# Side-chain recognition between a minibinder and glycine cleavage system H protein

Target, glycine cleavage system H protein: MTTYYSEEHEWVTVEGDIATVGITQHAADQLGEIVFVEQKEAGDDFEKGDEIGVIESVKAASEIYAPLDGEVVEANESLADTPGALNESPEGDAWIYKIKLADKGQLEELMDLDGYKALIG

Starting minibinder, 89 residues: SAATLIRVTRNLRAFVVRIIADPGISNREKVEILENLLRILRRVGRRVEREERRGAPLHLVREVERLLREFTQFLRENIARFERLARHE

The predicted pose of the binder on its target:
Amino acid sequence: MTTYYSEEHEWVTVEGDIATVGITQHAADQLGEIVFVEQKEAGDDFEKGDEIGVIESVKAASEIYAPLDGEVVEANESLADTPGALNESPEGDAWIYKIKLADKGQLEELMDLDGYKALIG
Amino acid sequence: SAATLIRVTRNLRAFVVRIIADPGISNREKVEILENLLRILRRVGRRVEREERRGAPLHLVREVERLLREFTQFLRENIARFERLARHE
């Protein structure tokens, strides 16, 4: 299992054509207490960079951007009831959506953990 | 689902009650937080409309719509209250 990262503080893991996506612990820490999550529904198509969700915290909203072209195949429905899971386990139980990738070659556009660590300092 | 949106709305209301009661949050800051919650409630409302179009049970749709109207009024009243208090700080 290989983990990729975006400049928008998203992590991506890929198995076959399915990518699981969430936010990094760094992003969750910067947001503070998360109180609401809006997600695209299964079946919606998107292009890399499209807004596909919103995370609302006590102090701010943060858009979730598509890290790659694809289609939502599953949204983590538990986040509607328990948005604070994003503060507690953003890189585990609080994954946000699963997408079917249109073009796996786009993974080359994302960074590995070392690149992400350099980005966030 | 419409049932989930009822729970979301109730959870957001509980959060706001906690914010209102917190003496460590200034009146101006309370206004800012509550105004942000109005934006969040508009997003919830759009989600309720989608659930209705997808055939959610009408009694659940009407219940969440009622909760949203009542909560929106509650937010507006408290925003006005804390705006007045902030002017006297």
């Amino acid at each position: 299992m290989t983990t990729y990262y975006s400049e928008e503080h998203e992590w991506v893991t890929v198995e076959g054509d399915i990518a699981t996506v969430g936010i990094t612990q760094h992003a969750a820490d910067q947001l503070g207490e998360i109180v609401f999550v809006e997600q695209k529904e299964a079946g919606d198509d998107f292009e890399k960079g499209d807004e596909i969700g919103v995370i609302e915290s006590v102090k701010a909203a943060s858009e979730i951007y598509a890290p790659l072209d694809g289609e939502v195949v599953e949204a983590n429905e538990s986040l509607a009831d328990t948005p604070g899971a994003l503060n507690e386990s953003p890189e585990g139980d609080a994954w946000i959506y699963k997408i079917k990738l249109a073009d796996k070659g786009q993974l080359e556009e994302l960074m590995d953990l070392d690149g992400y660590k350099a980005l966030i300092g | 689902s419409a049932a989930t949106l009822i729970r979301v709305t109730r959870n957001l209301r509980a959060f706001v009650v906690r914010i209102i009661a917190d003496p460590g949050i200034s009146n101006r800051e309370k206004v800012e937080i509550l105004e942000n919650l109005l934006r969040i409630l508009r997003r919830v409302g759009r989600r309720v409309e989608r659930e209705e179009r997808r055939g959610a049970p009408l009694h659940l749709v009407r219940e969440v719509e009622r909760l949203l109207r009542e909560f929106t009024q509650f937010l507006r009243e408290n925003i006005a209250r804390f705006e007045r208090l902030a002017r006297h700080e």

The target site centred on the nonpolar strand residues Val35, Phe36 and Val54, with Val58 in a nearby loop. Around them lay the acidic Glu33, Glu38, Glu41, Glu56 and Asp81. Binder helices 1 and 2 met this surface with hydrophobic side chains and arginines.

All structures were predicted, and binding outcomes were computed from their interfaces rather than measured. Each variant was made from, and compared with, the best design so far, called the baseline. Mutations always refer to the binder.

## 1. R18Y, I33W, I40Y and R43Y

Binder Arg18 paired with target Glu33, and binder Ile33 grazed target Val58. Binder Ile40 and Arg43 both met target Phe36 and Glu56, the arginine also reaching Val54 and Glu38. With all four made aromatic, predicted affinity fell sharply. No reliable pose emerged; lost salt bridges and crowding may both have contributed.

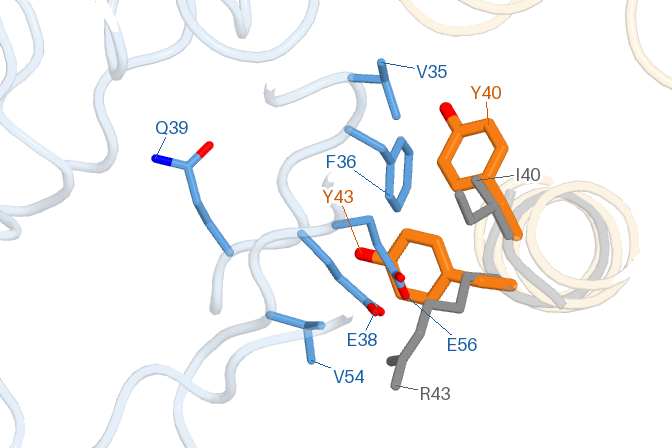
R43Y and I40Y overlaid on the baseline pose (old side chains gray, new orange), with target Val35, Phe36, Glu38, Val54 and Glu56 in blue. Each close-up shows one of several predicted models, with close polar atoms joined by dashes; only those that persist from model to model count as bonds in the text.

## 2. I40Y

Binder Ile40, lying against target Phe36 and Glu56 from helix 2, became tyrosine on its own. The variant ranked worse and could not be placed with confidence. A phenol ring was probably too bulky for the space that isoleucine filled.

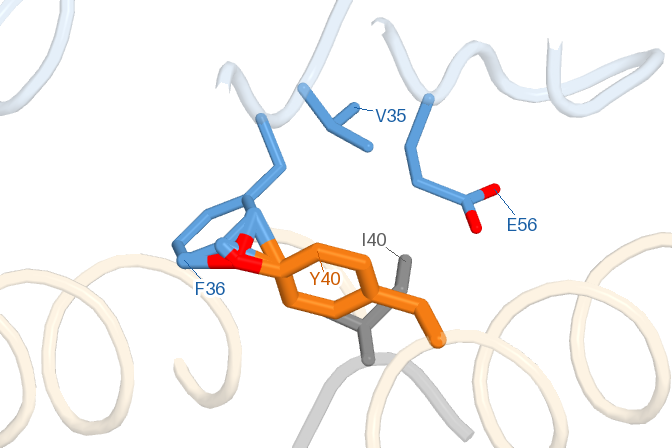
I40Y beside target Val35, Phe36 and Glu56.

## 3. A80F

Phenylalanine replaced binder Ala80, a helix 3 residue without consistent target contact. Predicted binding was essentially unchanged. The ring also found no lasting partner, so its added nonpolar surface presumably went unused.

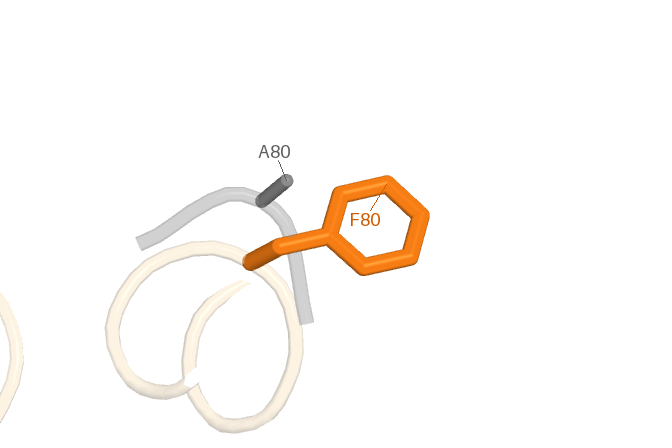
A80F, with no target residue close enough to draw.

## 4. F15E

Binder Phe15 on helix 1, which covered target Val35 and Val58, became glutamate. The modelled interface deteriorated, leaving the pose uncertain. A carboxylate plausibly suited neither the valines nor the nearby negative charge of target Glu33.

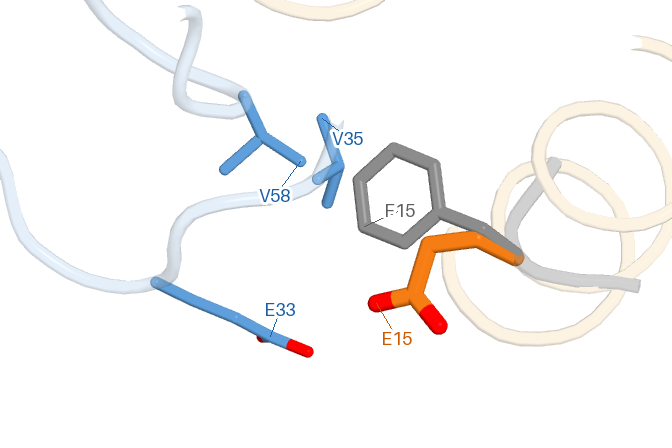
F15E near target Glu33, Val35 and Val58.

## 5. E51R

Binder Glu51 on helix 2 sat close to the similarly charged target Glu41 and was changed to arginine. The reversal was predicted to impair binding. No dependable pose resulted, and the contacts did not explain why removing an apparent repulsion hurt.

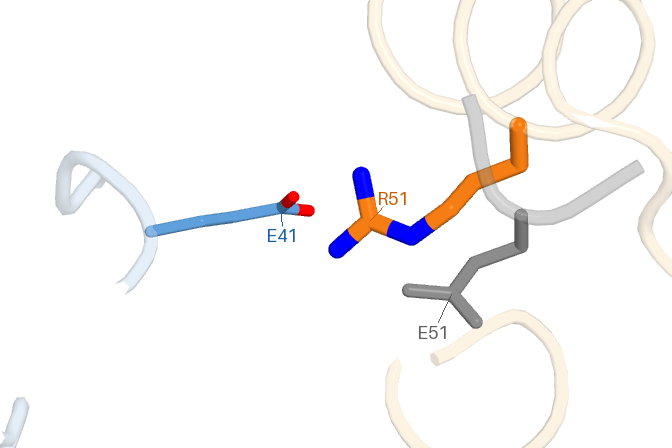
E51R opposite target Glu41.

## 6. R39Y, I40R, R43A and R54Y

Along binder helix 2, Arg39, Arg43 and Arg54 together formed salt bridges to target Glu56, Glu38 and Glu41, while binder Ile40 and Arg43 leaned on target Phe36. Replacing all four gave a variant that ranked far worse. Its placement was unresolved, but it likely sacrificed both charge pairing and central packing.

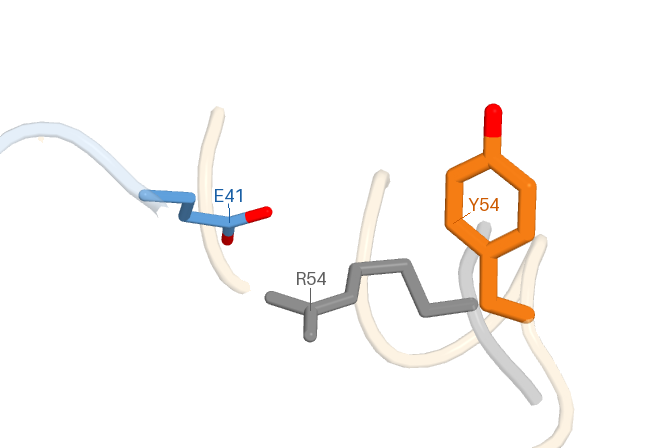
R54Y with target Glu41.

## 7. R7I, F15M, I33V and N36Y

Binder Arg7 paired with target Asp81, and binder Phe15 rested on target Val35 and Val58. Binder Ile33 and Asn36 only brushed the region around target Val58. The combination was predicted to bind much worse, with no trustworthy pose. Losing the salt bridge was one possible cause, although no mutation could be singled out.

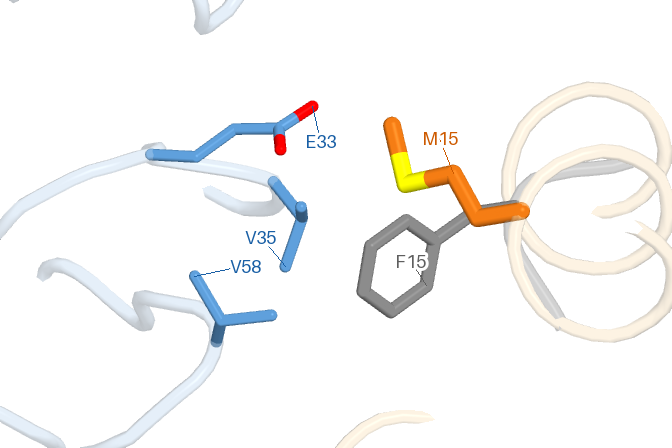
F15M superposed on the baseline pose, near target Glu33, Val35 and Val58.

## 8. F15K

Lysine took the place of binder Phe15 over target Val35 and Val58. Predicted affinity held roughly level, and the baseline was retained. Lys15 lay against target Val35 and formed a salt bridge to Glu33, which lost its pairing with binder Arg18. Binder Thr4, Glu29 and Asn36 gained contacts with target Ala80, Lys59 and the Val58 backbone, respectively. Gains and losses seemingly cancelled.

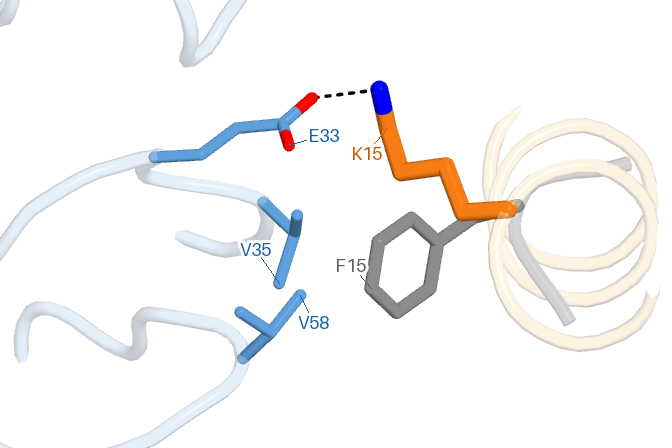
F15K alongside target Glu33, Val35 and Val58.

## 9. R54E

Binder Arg54, a helix 2 partner of target Glu41, became glutamate. The variant ranked about the same. The new residue made no persistent target contact, suggesting that this peripheral salt bridge had contributed little.

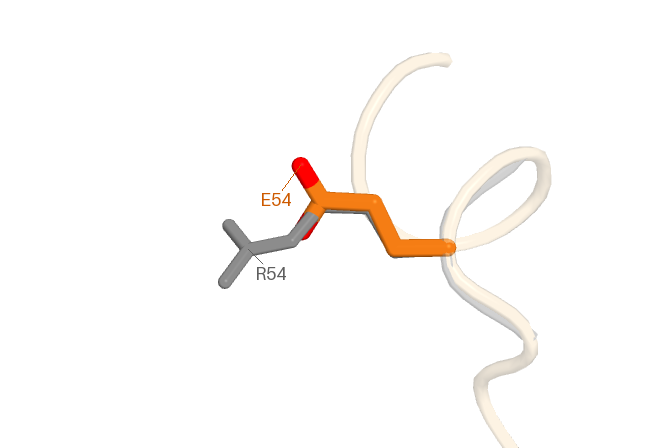
R54E, with the baseline overlaid on the variant's pose and no target residue in range.

## 10. E65Q

Binder Glu65 on helix 3, which had no regular contact with the target, was neutralized to glutamine. Predicted binding scarcely moved. Gln65 was equally unengaged, so the charge here apparently mattered little.

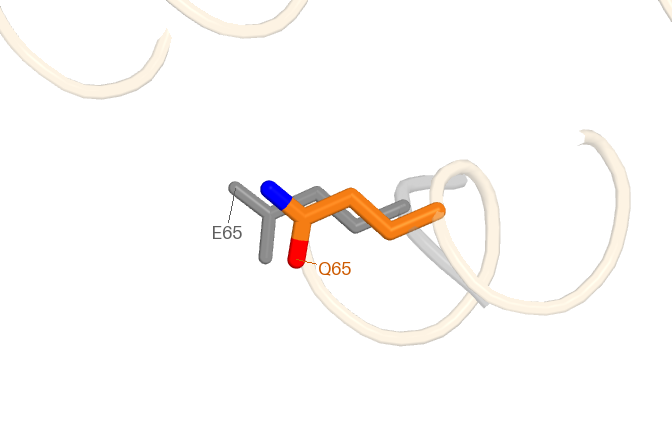
E65Q, with no target residue near enough to show.

## 11. R7L, I40V, R50L and R54V

Binder Arg7 and Arg54 paired with target Asp81 and Glu41, respectively, and binder Arg50 skimmed target Glu38 and Glu41. All became aliphatic, while binder Ile40, against target Phe36 and Glu56, was shortened. Predicted affinity fell, and the pose became doubtful. Reduced charge attraction or looser packing could have been responsible.

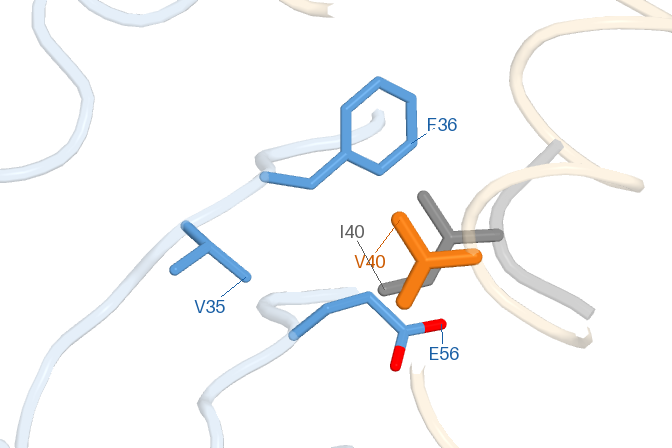
I40V next to target Val35, Phe36 and Glu56.

## 12. R47L

Leucine replaced binder Arg47, which formed a salt bridge from helix 2 to target Glu41. The modelled interface improved, and this variant became the baseline. Leu47 nestled against target Glu38. Exposed ion pairs compete with water, so nonpolar contact with a glutamate's methylene groups may have been worth more than the bridge.

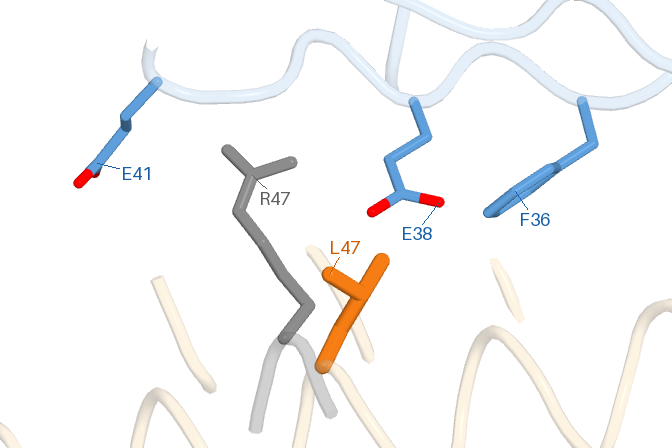
R47L among target Phe36, Glu38 and Glu41.

## 13. I40R

On the R47L baseline, arginine replaced binder Ile40 against target Phe36 and Glu56. Predicted affinity dropped steeply, and no convincing pose was found. Despite the neighbouring acid, this position seemed to need compact nonpolar packing more than a long, charged side chain.

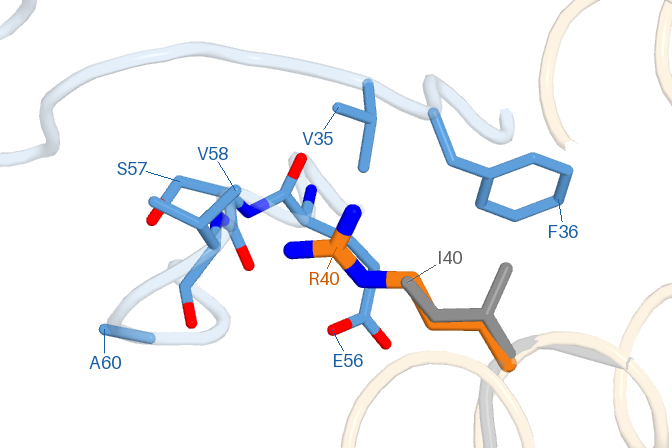
I40R laid onto the baseline pose, near target Val35, Phe36, Glu56 and Val58.

## 14. I40Y

Tyrosine again replaced binder Ile40 beside target Phe36 and Glu56, now with R47L present. This variant ranked far worse and lacked a well-defined pose. The result agreed with variant 2 in suggesting limited room at the centre of the interface.

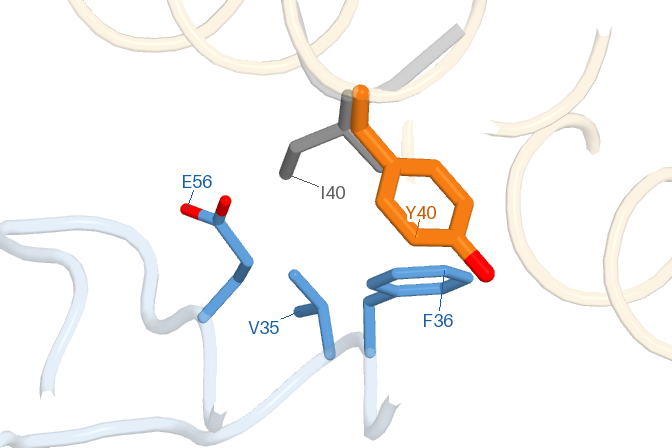
I40Y overlaid on the baseline pose, with target Val35, Phe36 and Glu56.

## 15. L12Y

Binder Leu12, which touched target Val35 from helix 1, became tyrosine. The mutation was predicted to impair binding severely. The new contacts could not be established, but a larger, rigid side chain with a polar tip probably fitted poorly against the valine.

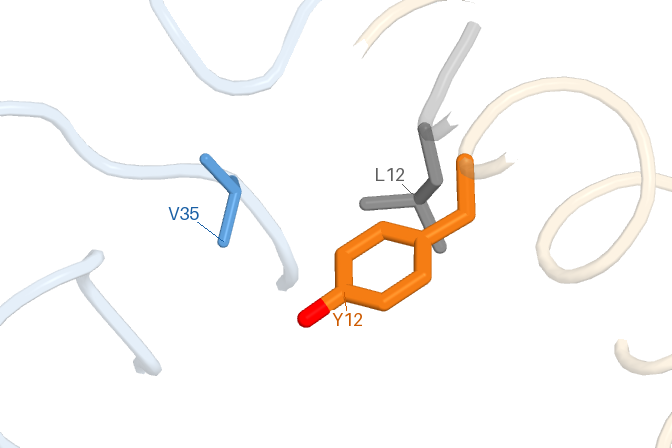
L12Y facing target Val35.

## 16. N36H

Binder Asn36 on helix 2, hydrogen-bonded to the backbone of target Ser57, became histidine. The ranking stayed about level, and the mutation was not kept. His36 preserved that bond, added one to target Glu56 and touched Ala60. Binder Arg39 lost its salt bridge to target Glu56, perhaps offsetting these gains.

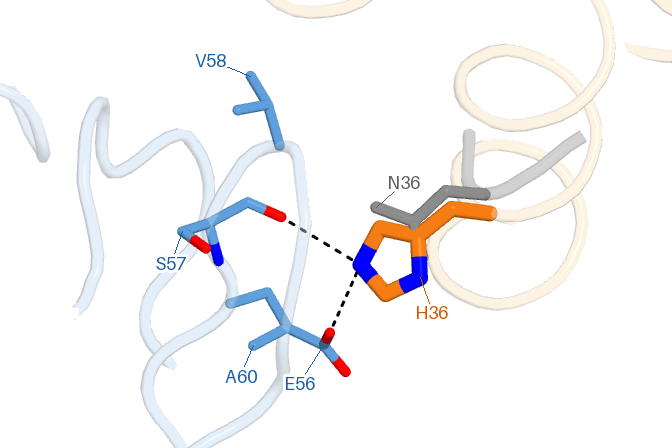
N36H beside target Glu56, Ser57, Val58 and Ala60.

## 17. L37F

Binder Leu37 on helix 2 had no sustained target contact and was enlarged to phenylalanine. Predicted affinity rose, so L37F joined R47L in the baseline. The ring reached target Val35, and binder Ile33 settled against target Val58, although binder Arg18 lost its bridge to target Glu33. Phenylalanine likely filled a hydrophobic gap that leucine had left open.

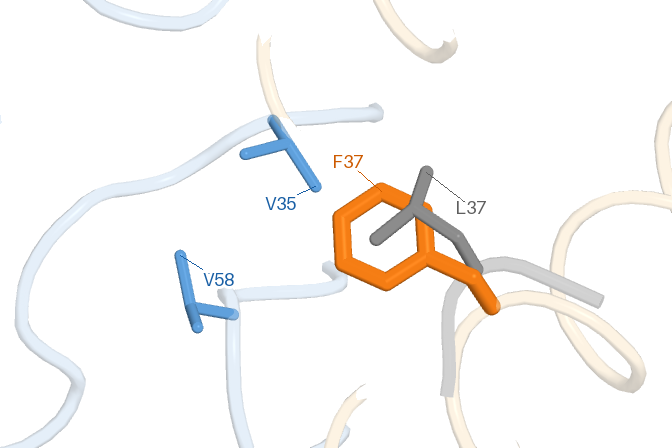
L37F with target Val35 and Val58.

## 18. T4R, F15T, N36R and R84F

Binder Thr4 grazed target Ala80, and binder Phe15 lay on target Glu33 and Val35. Binder Asn36 hydrogen-bonded to the target backbone at Ser57 and Val58 and touched Lys59, while binder Arg84 on helix 3 had no steady partner. The variant was predicted to bind better, and all four mutations were carried forward.

Binder Arg4 formed salt bridges with target Glu77 and Asp81 and rested on Ala80. Binder Arg36 paired with target Glu56, stretched along Val58, Lys59 and Ala60, and hydrogen-bonded to the Lys59 backbone. On the binder, Thr15 made only glancing contact and Phe84 stayed unengaged. Binder Arg18 regained target Glu33, and binder Phe37 took over from Ile33 in contacting target Val58. The new arginines plausibly drove the gain by matching acidic residues, but neither was tested alone.

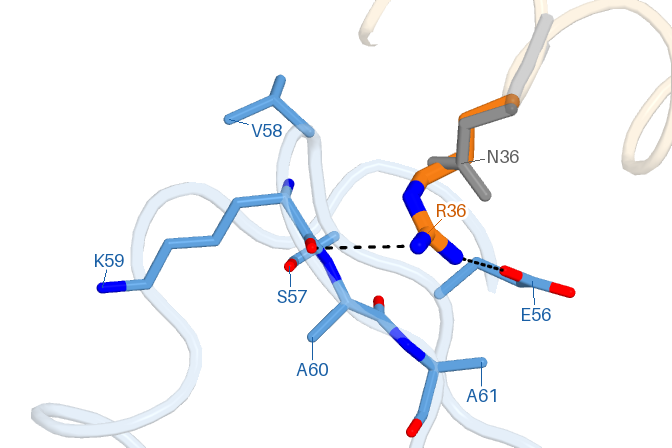
N36R along the target segment from Glu56 to Ala61.

## 19. R7H, R18Y, R43L and R50Y

Binder Arg7, Arg18 and Arg50 paired with target Asp81, Glu33 and Glu41, respectively. Binder Arg43 bridged target Glu38 and Glu56 while lying across Phe36 and Val54. With all four replaced, the modelled interface deteriorated greatly and no pose was credible. Removing so much complementary charge was the likely cause.

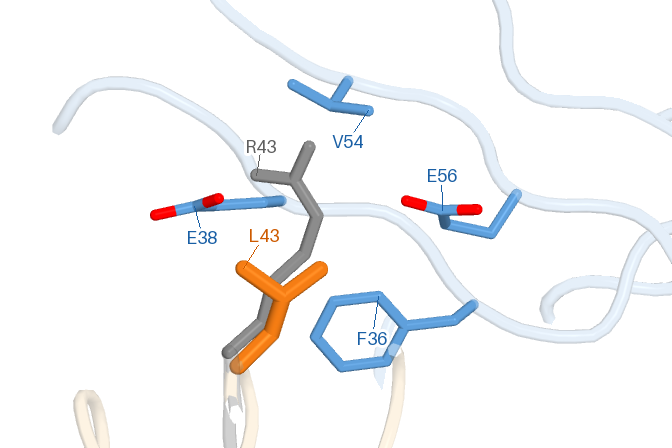
R43L amid target Phe36, Glu38, Val54 and Glu56.

## What the target wants from a binder

Variant 18 was best overall and ranked far better than the start, with a confidently predicted interface. It carried T4R, F15T, N36R, L37F, R47L and R84F.

Final sequence: SAARLIRVTRNLRATVVRIIADPGISNREKVEILERFLRILRRVGRLVEREERRGAPLHLVREVERLLREFTQFLRENIARFEFLARHE

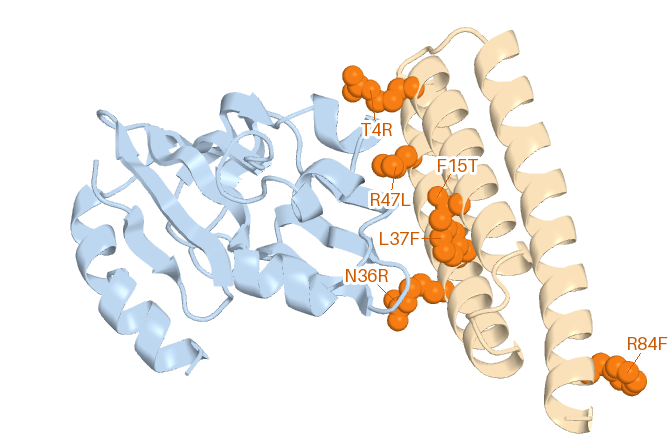
The final complex, with the target pale blue, the binder pale orange and side chains that differ from the start as orange spheres.

The predictions favored a fitted hydrophobic centre: binder Val8, Ile40, Val44 and Leu47 over target Phe36, and binder Leu12 and Phe37 over target Val35. Leucine at 47 and phenylalanine at 37 each improved predicted binding as single mutations.

Around that centre, they favored arginines facing acids: binder Arg4 and Arg7 at the target helix bearing Glu77 and Asp81, binder Arg18 at target Glu33, and binder Arg36 and Arg43 at target Glu56. These last two combined charge pairing with packing, although support for all five came from combined mutations. Salt bridges to target Glu41 appeared more dispensable, and single changes on helix 3 made little difference.

The predictions argued against tyrosine at binder position 12 or 40, arginine at 40 or 51, glutamate at 15, and removing several interface arginines at once.